# Designing a minibinder against methyltransferase-like 26

A phenylalanine set among the charged and polar side chains of a surface helix is the landmark of this site on methyltransferase-like 26 from Xenopus tropicalis. A 94-residue minibinder is modelled against it. All structures and binding effects described here are predicted by computation, and none is measured in a laboratory.

Target sequence: MLVAAAADRNKGPILEVLQQYVDPAAPKVRALEVASGTGQHCAHFAQALPNLHLVPSELDPHSRQSISAYISHWSLSNVEQPRTLDSSKSWETWGFSPNSLHLIICINMIHITEPSCTQGLFKGAGHLLMPGGVLFTYGPYSVNGILTPQSNVDFNISLKRRNPAWGIWDTSDLQNLATTCGMSLERMVDMPANNKCLIFRKK

Starting binder: RSYRDLTPAEVDAEAEEHKPGLASDLAFDANMLGADRFTLIDENGRPVRELSRDEFVAELRALQDGESTASPEERRALIAGFLVLKGEYEELRQ

Here is the predicted structure of the unmutated complex.
């Protein structure tokens, strides 16, 4: 099992917000996690939310092995084996029916990936979520063209130096993208470490 | 790699070598590691300063811009902490 220290620190605060979008009275809430990384988040959420049925995913096979190890270690019956998923590829290849998911989760991908991955995430969410379903994202974002604090500005400088296609997205740009995909930005939640949860709702 | 393995002159040389990207590289490594609080220590392992991520980034930005008011001891502790964090990220990536 792989351990990312960032995931250990943020999994609790993220769960506090995420659980508000998992109805405890519902018999089954189906979720896809895009870019599940080490599997620490999906394991944590699955343990805390027994009616949440998660499909984790990762493009990297080493990461998928880590996710499978978490499933085995904790005997998680509400987590499927990880899928190979590249969000820049057509949503038809992801292995889900349209209007079939209650929730799509994406943690710390948007700022450290090609723009086509983010565009594909939103397009896939627009098709795969049922009406009233939620795309839940977490990471650093700028708001109305303003990136704060200075440490986020410096993080963004380093992202762009490492890959000019990477970078922190503005919430207005994500709102516009969501609108083209039949979703709207319903909520922004300030999080520790200068991050936010963004909640997009499908109409 | 620890700062206790480096002389003050070696710490200064590392600082000059990394100078153009001190703040941005610290911000990246801290973000990737999920590190938000830091205890800077001297050569003897004694606490010199407690910093948030935002404060640590600001101190390194001041050093790279020639605007730092840090003492020579504080400067060494900041650079040693930067190098330790960089080493931790490199280990995580493997």
């Amino acid at each position: 099992m792989l351990v990312a220290a960032a995931a250990d620190r943020n999994k609790g605060p993220i769960l506090e917000v995420l659980q508000q979008y998992v109805d405890p009275a519902a018999p089954k809430v189906r979720a896809l996690e895009v870019a599940s990384g080490t599997g620490q988040h999906c394991a944590h959420f699955a343990q805390a939310l027994p009616n949440l049925h998660l499909v984790p995913s990762e493009l990297d096979p080493h990461s998928r092995q880590s996710i499978s190890a978490y499933i085995s270690h904790w005997s998680l019956s509400n987590v499927e084996q990880p899928r190979t998923l590249d969000s820049s590829k057509s949503w038809e290849t992801w292995g889900f029916s349209p209007n079939s998911l209650h929730l799509i989760i994406c943690i710390n991908m948007i700022h450290i990936t090609e723009p086509s991955c983010t565009q594909g995430l939103f397009k896939g969410a627009g098709h795969l979520l049922m009406p009233g379903g939620v795309l839940f994202t977490y990471g650093p974002y700028s708001v109305n063209g303003i990136l704060t604090p200075q440490s986020n500005v410096d993080f963004n400088i380093s992202l762009k130096r490492r890959n000019p296609a990477w970078g922190i997205w503005d919430t207005s740009d994500l709102q516009n993208l969501a609108t083209t995909c039949g979703m709207s930005l319903e909520r922004m939640v300030d999080m520790p470490a200068n991050n936010k949860c963004l909640i997009f709702r499908k109409k | 790699r620890s700062y206790r393995d480096l002389t003050p002159a070696e710490v200064d040389a590392e600082a000059e070598e990394h100078k153009p990207g001190l703040a941005s590289d610290l911000a990246f490594d801290a973000n990737m590691l999920g590190a938000d609080r830091f205890t800077l220590i001297d050569e003897n392992g004694r606490p010199v300063r407690e910093l948030s991520r935002d404060e640590f980034v600001a101190e390194l930005r001041a050093l790279q811009d020639g605007e730092s008011t840090a003492s020579p001891e504080e400067r060494r502790a900041l650079i040693a902490g930067f190098l330790v964090l960089k080493g931790e990220y490199e280990e995580l990536r493997q």

That phenylalanine is target F155, and A27, F28 and N31 of the binder's second helix gather around it. Nearby, binder S24 hydrogen-bonds to target R161, and binder D25 forms salt bridges with target R161 and R162. From the binder's third helix, D54, V57 and R61 cover the area around target S151 and D154.

Each step makes replacements in the working design, meaning the best binder so far.

## Step 1: S24R, N31I, R61T, L92Y

With S24R, N31I, R61T and L92Y, the design comes out behind in the prediction. The replacements remove the serine that hydrogen-bonds to target R161 and the arginine that pairs with target D154. They also alter a contact with target F155 and a marginal one with target V3.

No reliable binding pose emerges. An arginine at position 24 could repel target R161, but its effect cannot be separated from the others. The starting sequence remains the working design.

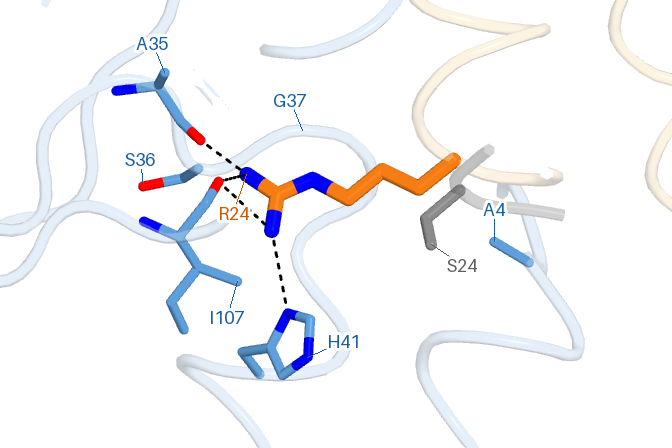
S24R, with the old binder overlaid on the new pose, showing the old side chain in gray, the new one in orange and target residues including A4, S36 and H41 in blue. Only one of the repeated predictions is pictured each time, with dashes for its possible hydrogen bonds; the text goes by what most predictions agree on, which may be fewer bonds.

## Step 2: A27Y, F28Q

The variant carrying A27Y and F28Q is expected to be a weaker binder and is set aside. In the working design, the small A27 fits against target D154 and F155, while binder F28 lies across target F155, S158, L159 and R162.

The variant's placement is uncertain. Tyrosine may be too large for the alanine's space, and glutamine may be a poor substitute for a broad nonpolar ring. Either could account for the result.

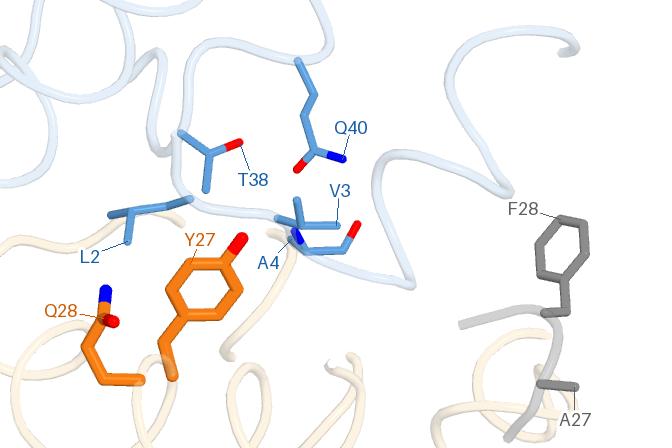
A27Y and F28Q, with the old binder overlaid on the new pose and target L2, V3, A4, T38 and Q40 drawn.

## Step 3: M32Q, G66A

Together, M32Q and G66A put the design behind in the prediction, and neither is kept. Binder M32 rests against target I112, a pairing of hydrophobic side chains, whereas binder G66 sits in a loop with no lasting target contact.

The new complex is too uncertain to read. Glutamine's polar amide plausibly suits the isoleucine less well, though losing glycine's flexibility in the loop could also matter.

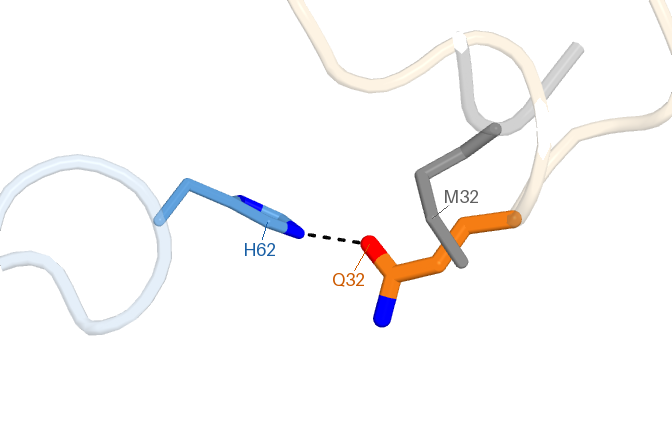
M32Q, with the old binder superimposed on the new pose and target H62 drawn.

## Step 4: V57L

V57L alone is expected to give a weaker binder, so valine stays. From the third helix, V57 touches target S151 and D154. With leucine there, the binder has no dependable modelled position. Both side chains are hydrophobic, which suggests that the difference lies in shape, with the shorter valine fitting this spot more comfortably.

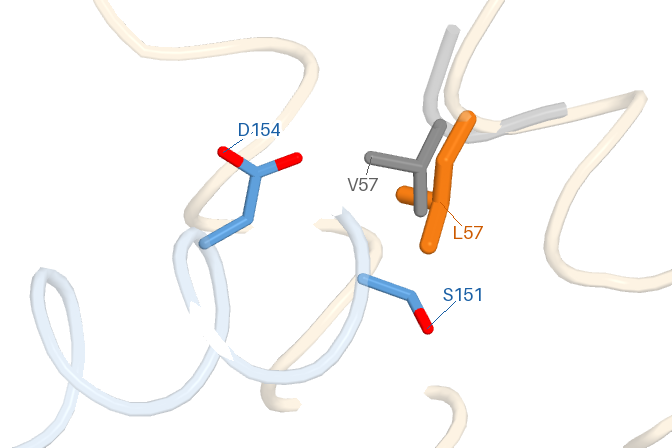
V57L beside target S151 and D154.

## Step 5: A27V, G34Y

The pair A27V and G34Y comes out behind in the prediction and is dropped. Binder A27 sits close against target D154 and F155, and binder G34, in the loop after the second helix, hydrogen-bonds through its backbone to target R9.

The variant cannot be placed with confidence. A branched valine may crowd the helix contact, or tyrosine may disfavor a backbone shape that glycine adopts easily.

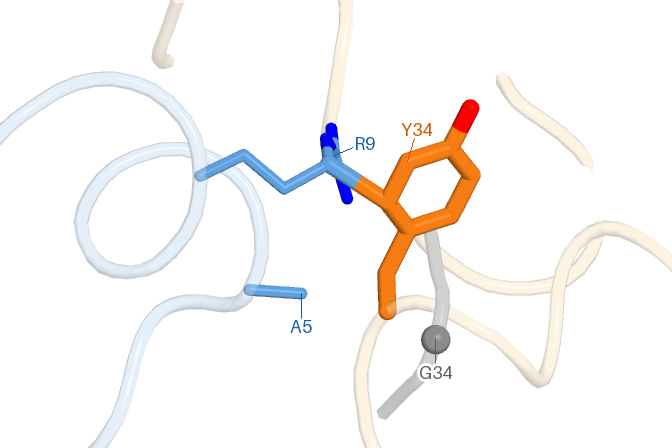
G34Y, with the old binder overlaid on the new pose and target A5 and R9 drawn.

## Step 6: S24Y

S24Y comes out about level with the working design in the prediction. Serine touches target D154 and I157 and hydrogen-bonds to target R161. Tyrosine lies against these same residues and target S158, but without the hydrogen bond. Elsewhere, binder F28 gains contact with target I112, while binder D25 loses its salt bridge to target R161.

The added packing seems to offset the lost polar interactions. There is room for a ring here but no evident benefit, and S24 is retained.

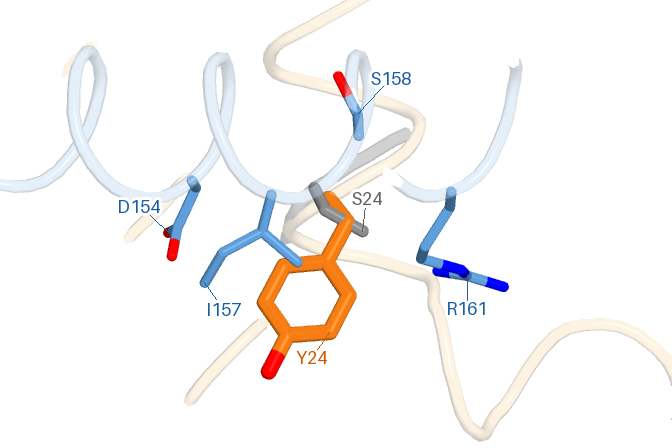
S24Y among target D154, I157, S158 and R161.

## Step 7: G21H

With G21H, the design is expected to be a much stronger binder. Glycine, in the loop leading into the second helix, makes no consistent contact with the target. Histidine reaches target R161 and rests against it.

An imidazole ring offers a flat surface for an arginine to lie on, and it probably helps by extending the interface around a residue already held by binder S24 and D25. As the only replacement, G21H earns the credit and enters the working design.

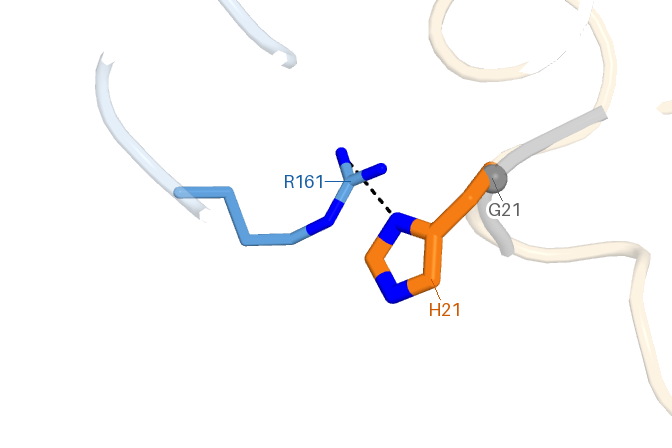
G21H next to target R161.

## Step 8: S24T, V57L

Combining S24T with V57L probably leaves the design behind in the prediction, and neither is adopted. Threonine preserves the hydrogen bond to target R161 and the contacts with target D154 and I157, but loses one that serine now makes with target S158. Leucine touches target S151 and D154, as valine does.

The surrounding interface shifts. Binder M32, R53 and D54 gain packing against target F155, S151 and P149, respectively. Binder G34 and D54 lose their hydrogen bonds to target R9 and N194, and binder D36 leaves target A193. The larger side chains may nudge the binder out of its earlier fit, in line with step 4.

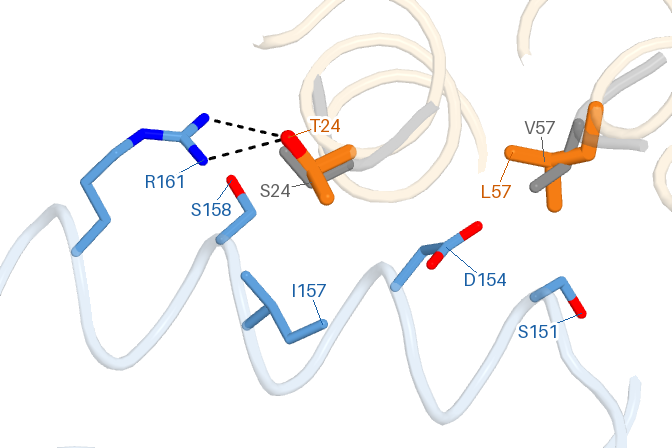
S24T and V57L with target S151, D154, I157, S158 and R161.

## Step 9: A23Y

A23Y falls far behind in the prediction, so alanine is kept. On the second helix, A23 only grazes target D154, yet the tyrosine variant has no convincing pose. Losing so faint a contact hardly explains the result. More likely, the large ring cannot be accommodated without disturbing the helix or its approach to the target.

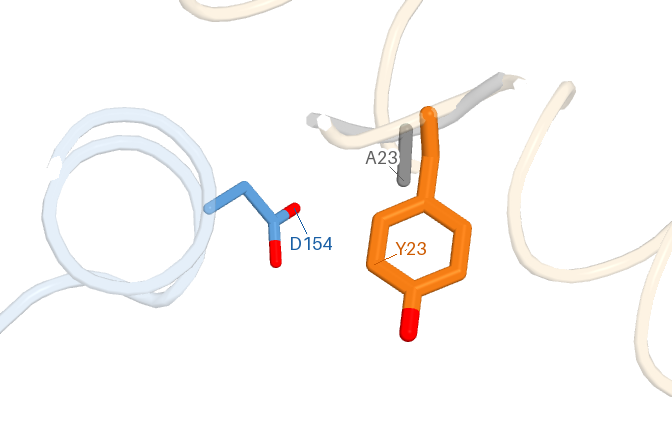
A23Y near target D154.

## Step 10: H21V, R53L, F56A, L92R

A much weaker binder is expected from H21V, R53L, F56A and L92R, and the set is discarded. V21 still touches target R161, and L53 settles against target S151. Binder position 56 has no regular target contact before or after, and R92 gives up leucine's glancing contact with target V3 and A4.

Binder L33 loses its backbone hydrogen bond to target A6, and binder D36 trades contact with target A193 for a salt bridge to target R9. Binder A23 and D54 gain packing against target D154 and P149. These mixed changes do not explain so large a drop. Valine may be a poor stand-in for histidine's ring, or removing F56 may loosen the binder's own fold.

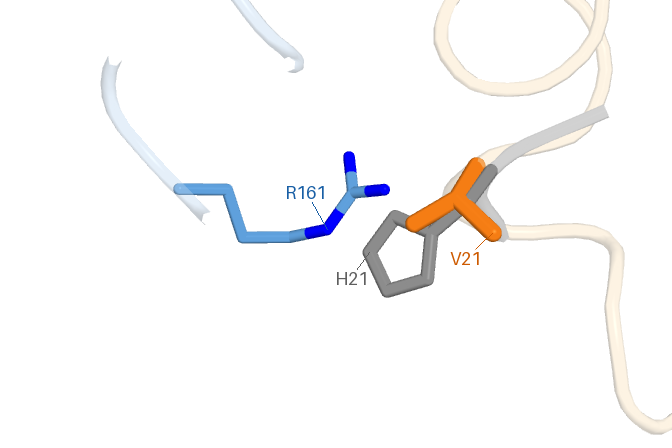
H21V beside target R161.

## Step 11: H21E, M32F, D36F, D54E

The combination of H21E, M32F, D36F and D54E comes out far behind in the prediction and is not carried forward. Each original residue touches the target: H21 at R161, M32 at I112, D36 at A193, and D54 through hydrogen bonds to S151 and N194.

Glutamate at position 21 could in principle pair with the target arginine, but there is no trustworthy pose to show it. With so much of the interface altered, no single replacement can be blamed.

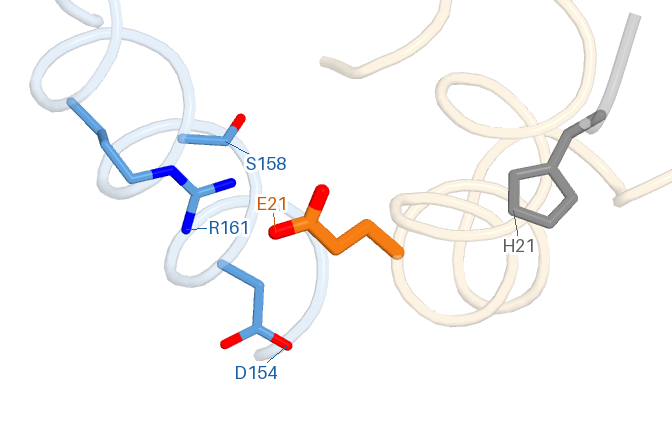
H21E, with the old binder superimposed on the new pose and target D154, S158 and R161 drawn.

## Step 12: H21D, R61Y

After H21D and R61Y, the design is expected to be a far weaker binder, so the working design stands. The first replacement removes the ring that lies against target R161. The second removes an arginine that touches target Q150 and forms a salt bridge with target D154.

Where the variant would sit is unclear. Aspartate offers little packing surface and tyrosine has no positive charge, so both replacements may contribute.

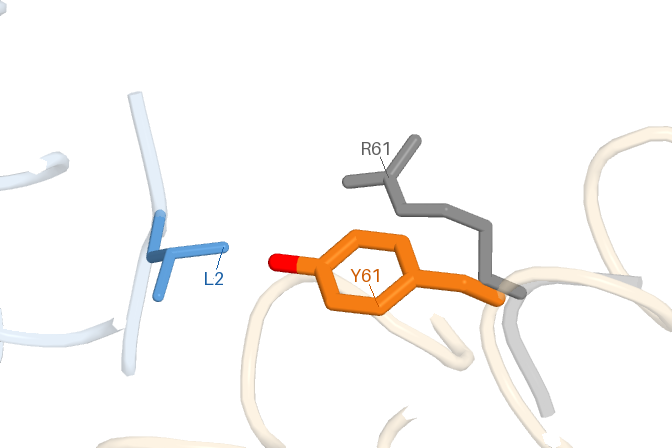
R61Y, with the old binder overlaid on the new pose and target L2 drawn.

## Step 13: H21D, N31S, D36F, D54L

The prediction puts H21D, N31S, D36F and D54L far behind, and none is kept. Beforehand, binder H21, N31 and D36 touch target R161, F155 and A193, respectively, and binder D54 hydrogen-bonds to target S151 and N194.

No credible arrangement is found afterward. Leucine's side chain cannot make those hydrogen bonds, and serine has less reach toward target F155. Both are plausible costs, as is losing the histidine again.

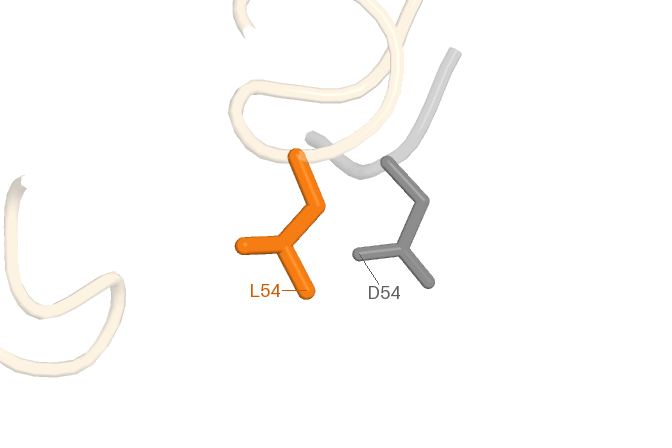
D54L, with the old binder overlaid on the new pose and no target residue near enough to draw.

## Step 14: R53L, D54E

R53L and D54E bring the design out ahead in the prediction, and both join the working design. On the third helix, R53 only brushes target S151 and A193, whereas leucine packs against that serine. D54 hydrogen-bonds to target S151 and N194. The longer glutamate bonds to both the side chain and backbone of target S151 and lies against it and target P149. Binder V57 loses contact with target D154.

A closer fit around target S151 probably underlies the gain, though the credit cannot be divided. These replacements also appear in steps 10 and 11, so a losing set does not rule out each of its members.

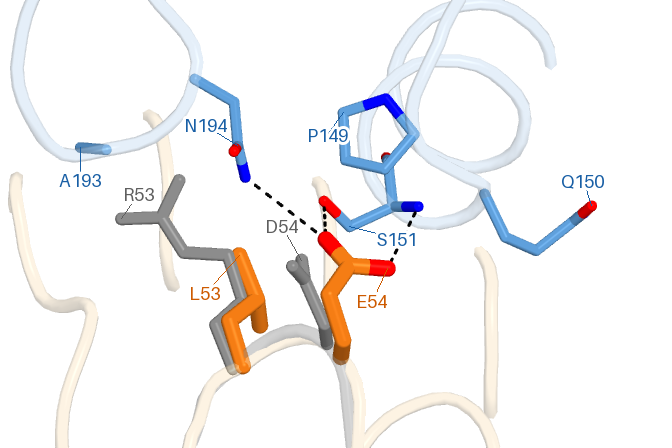
D54E and R53L with target P149, Q150, S151, A193 and N194.

## Step 15: S2D, K19R, N31Q, R37H

With S2D, K19R, N31Q and R37H, the variant is expected to be a stronger binder and becomes the working design. Binder Q31 keeps asparagine's contact with target F155 and adds a hydrogen bond to target N195, presumably through its longer reach. Binder positions 2, 19 and 37 have no persistent target contact in either form.

N31Q is the likeliest contributor, although it is not tested alone. The gain comes despite binder K86 now lying near target R162, another positive charge.

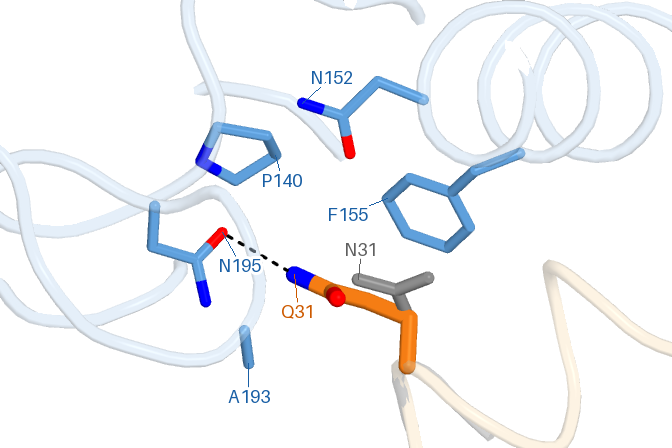
N31Q with target P140, N152, F155, A193 and N195.

## The resulting design

The design from step 15 is the best overall and comes out far ahead of the start in the prediction, with a confidently modelled interface. It carries S2D, K19R, G21H, N31Q, R37H, R53L and D54E.

Final binder: RDYRDLTPAEVDAEAEEHRPHLASDLAFDAQMLGADHFTLIDENGRPVRELSLEEFVAELRALQDGESTASPEERRALIAGFLVLKGEYEELRQ

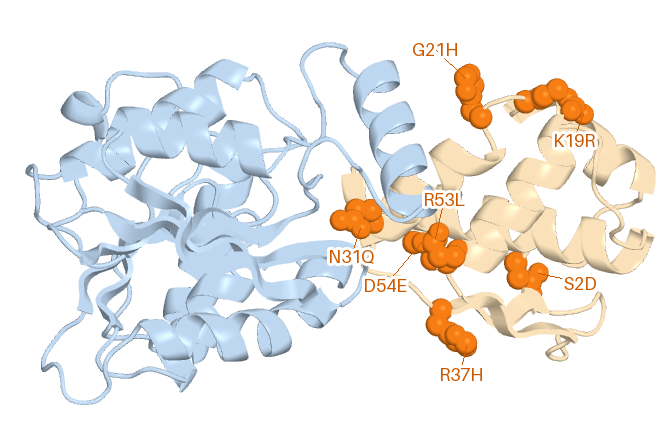
The whole final complex, with the target in pale blue, the binder in pale orange and side chains that differ from the start as orange spheres.

## What this target wants from a binder

The predictions favor nonpolar cover for target F155, bordered by polar partners. On the binder, that means a small A27, an aromatic F28 and a flexible, hydrophobic M32 that also reaches target I112, with the amide of Q31 extending to target N195.

At target R161, they favor histidine at binder position 21, the only replacement to give a large predicted gain alone. In the final model it both packs against and hydrogen-bonds to that arginine, supported by the hydroxyl of binder S24 and the negative charge of binder D25. Around target S151, they favor hydrophobic L53, compact V57 and a long acidic E54, which also reaches target N194 in the final model. Binder R61 supplies a positive partner for target D154, and the backbone of binder G34 meets target R9.

The clearest things to avoid are tyrosine at binder position 23 and leucine at 57, each predicted to weaken binding alone. Enlarging binder A27, making F28 or M32 polar, and replacing H21, G34 or R61 also look unfavorable, though that evidence comes only from combined replacements.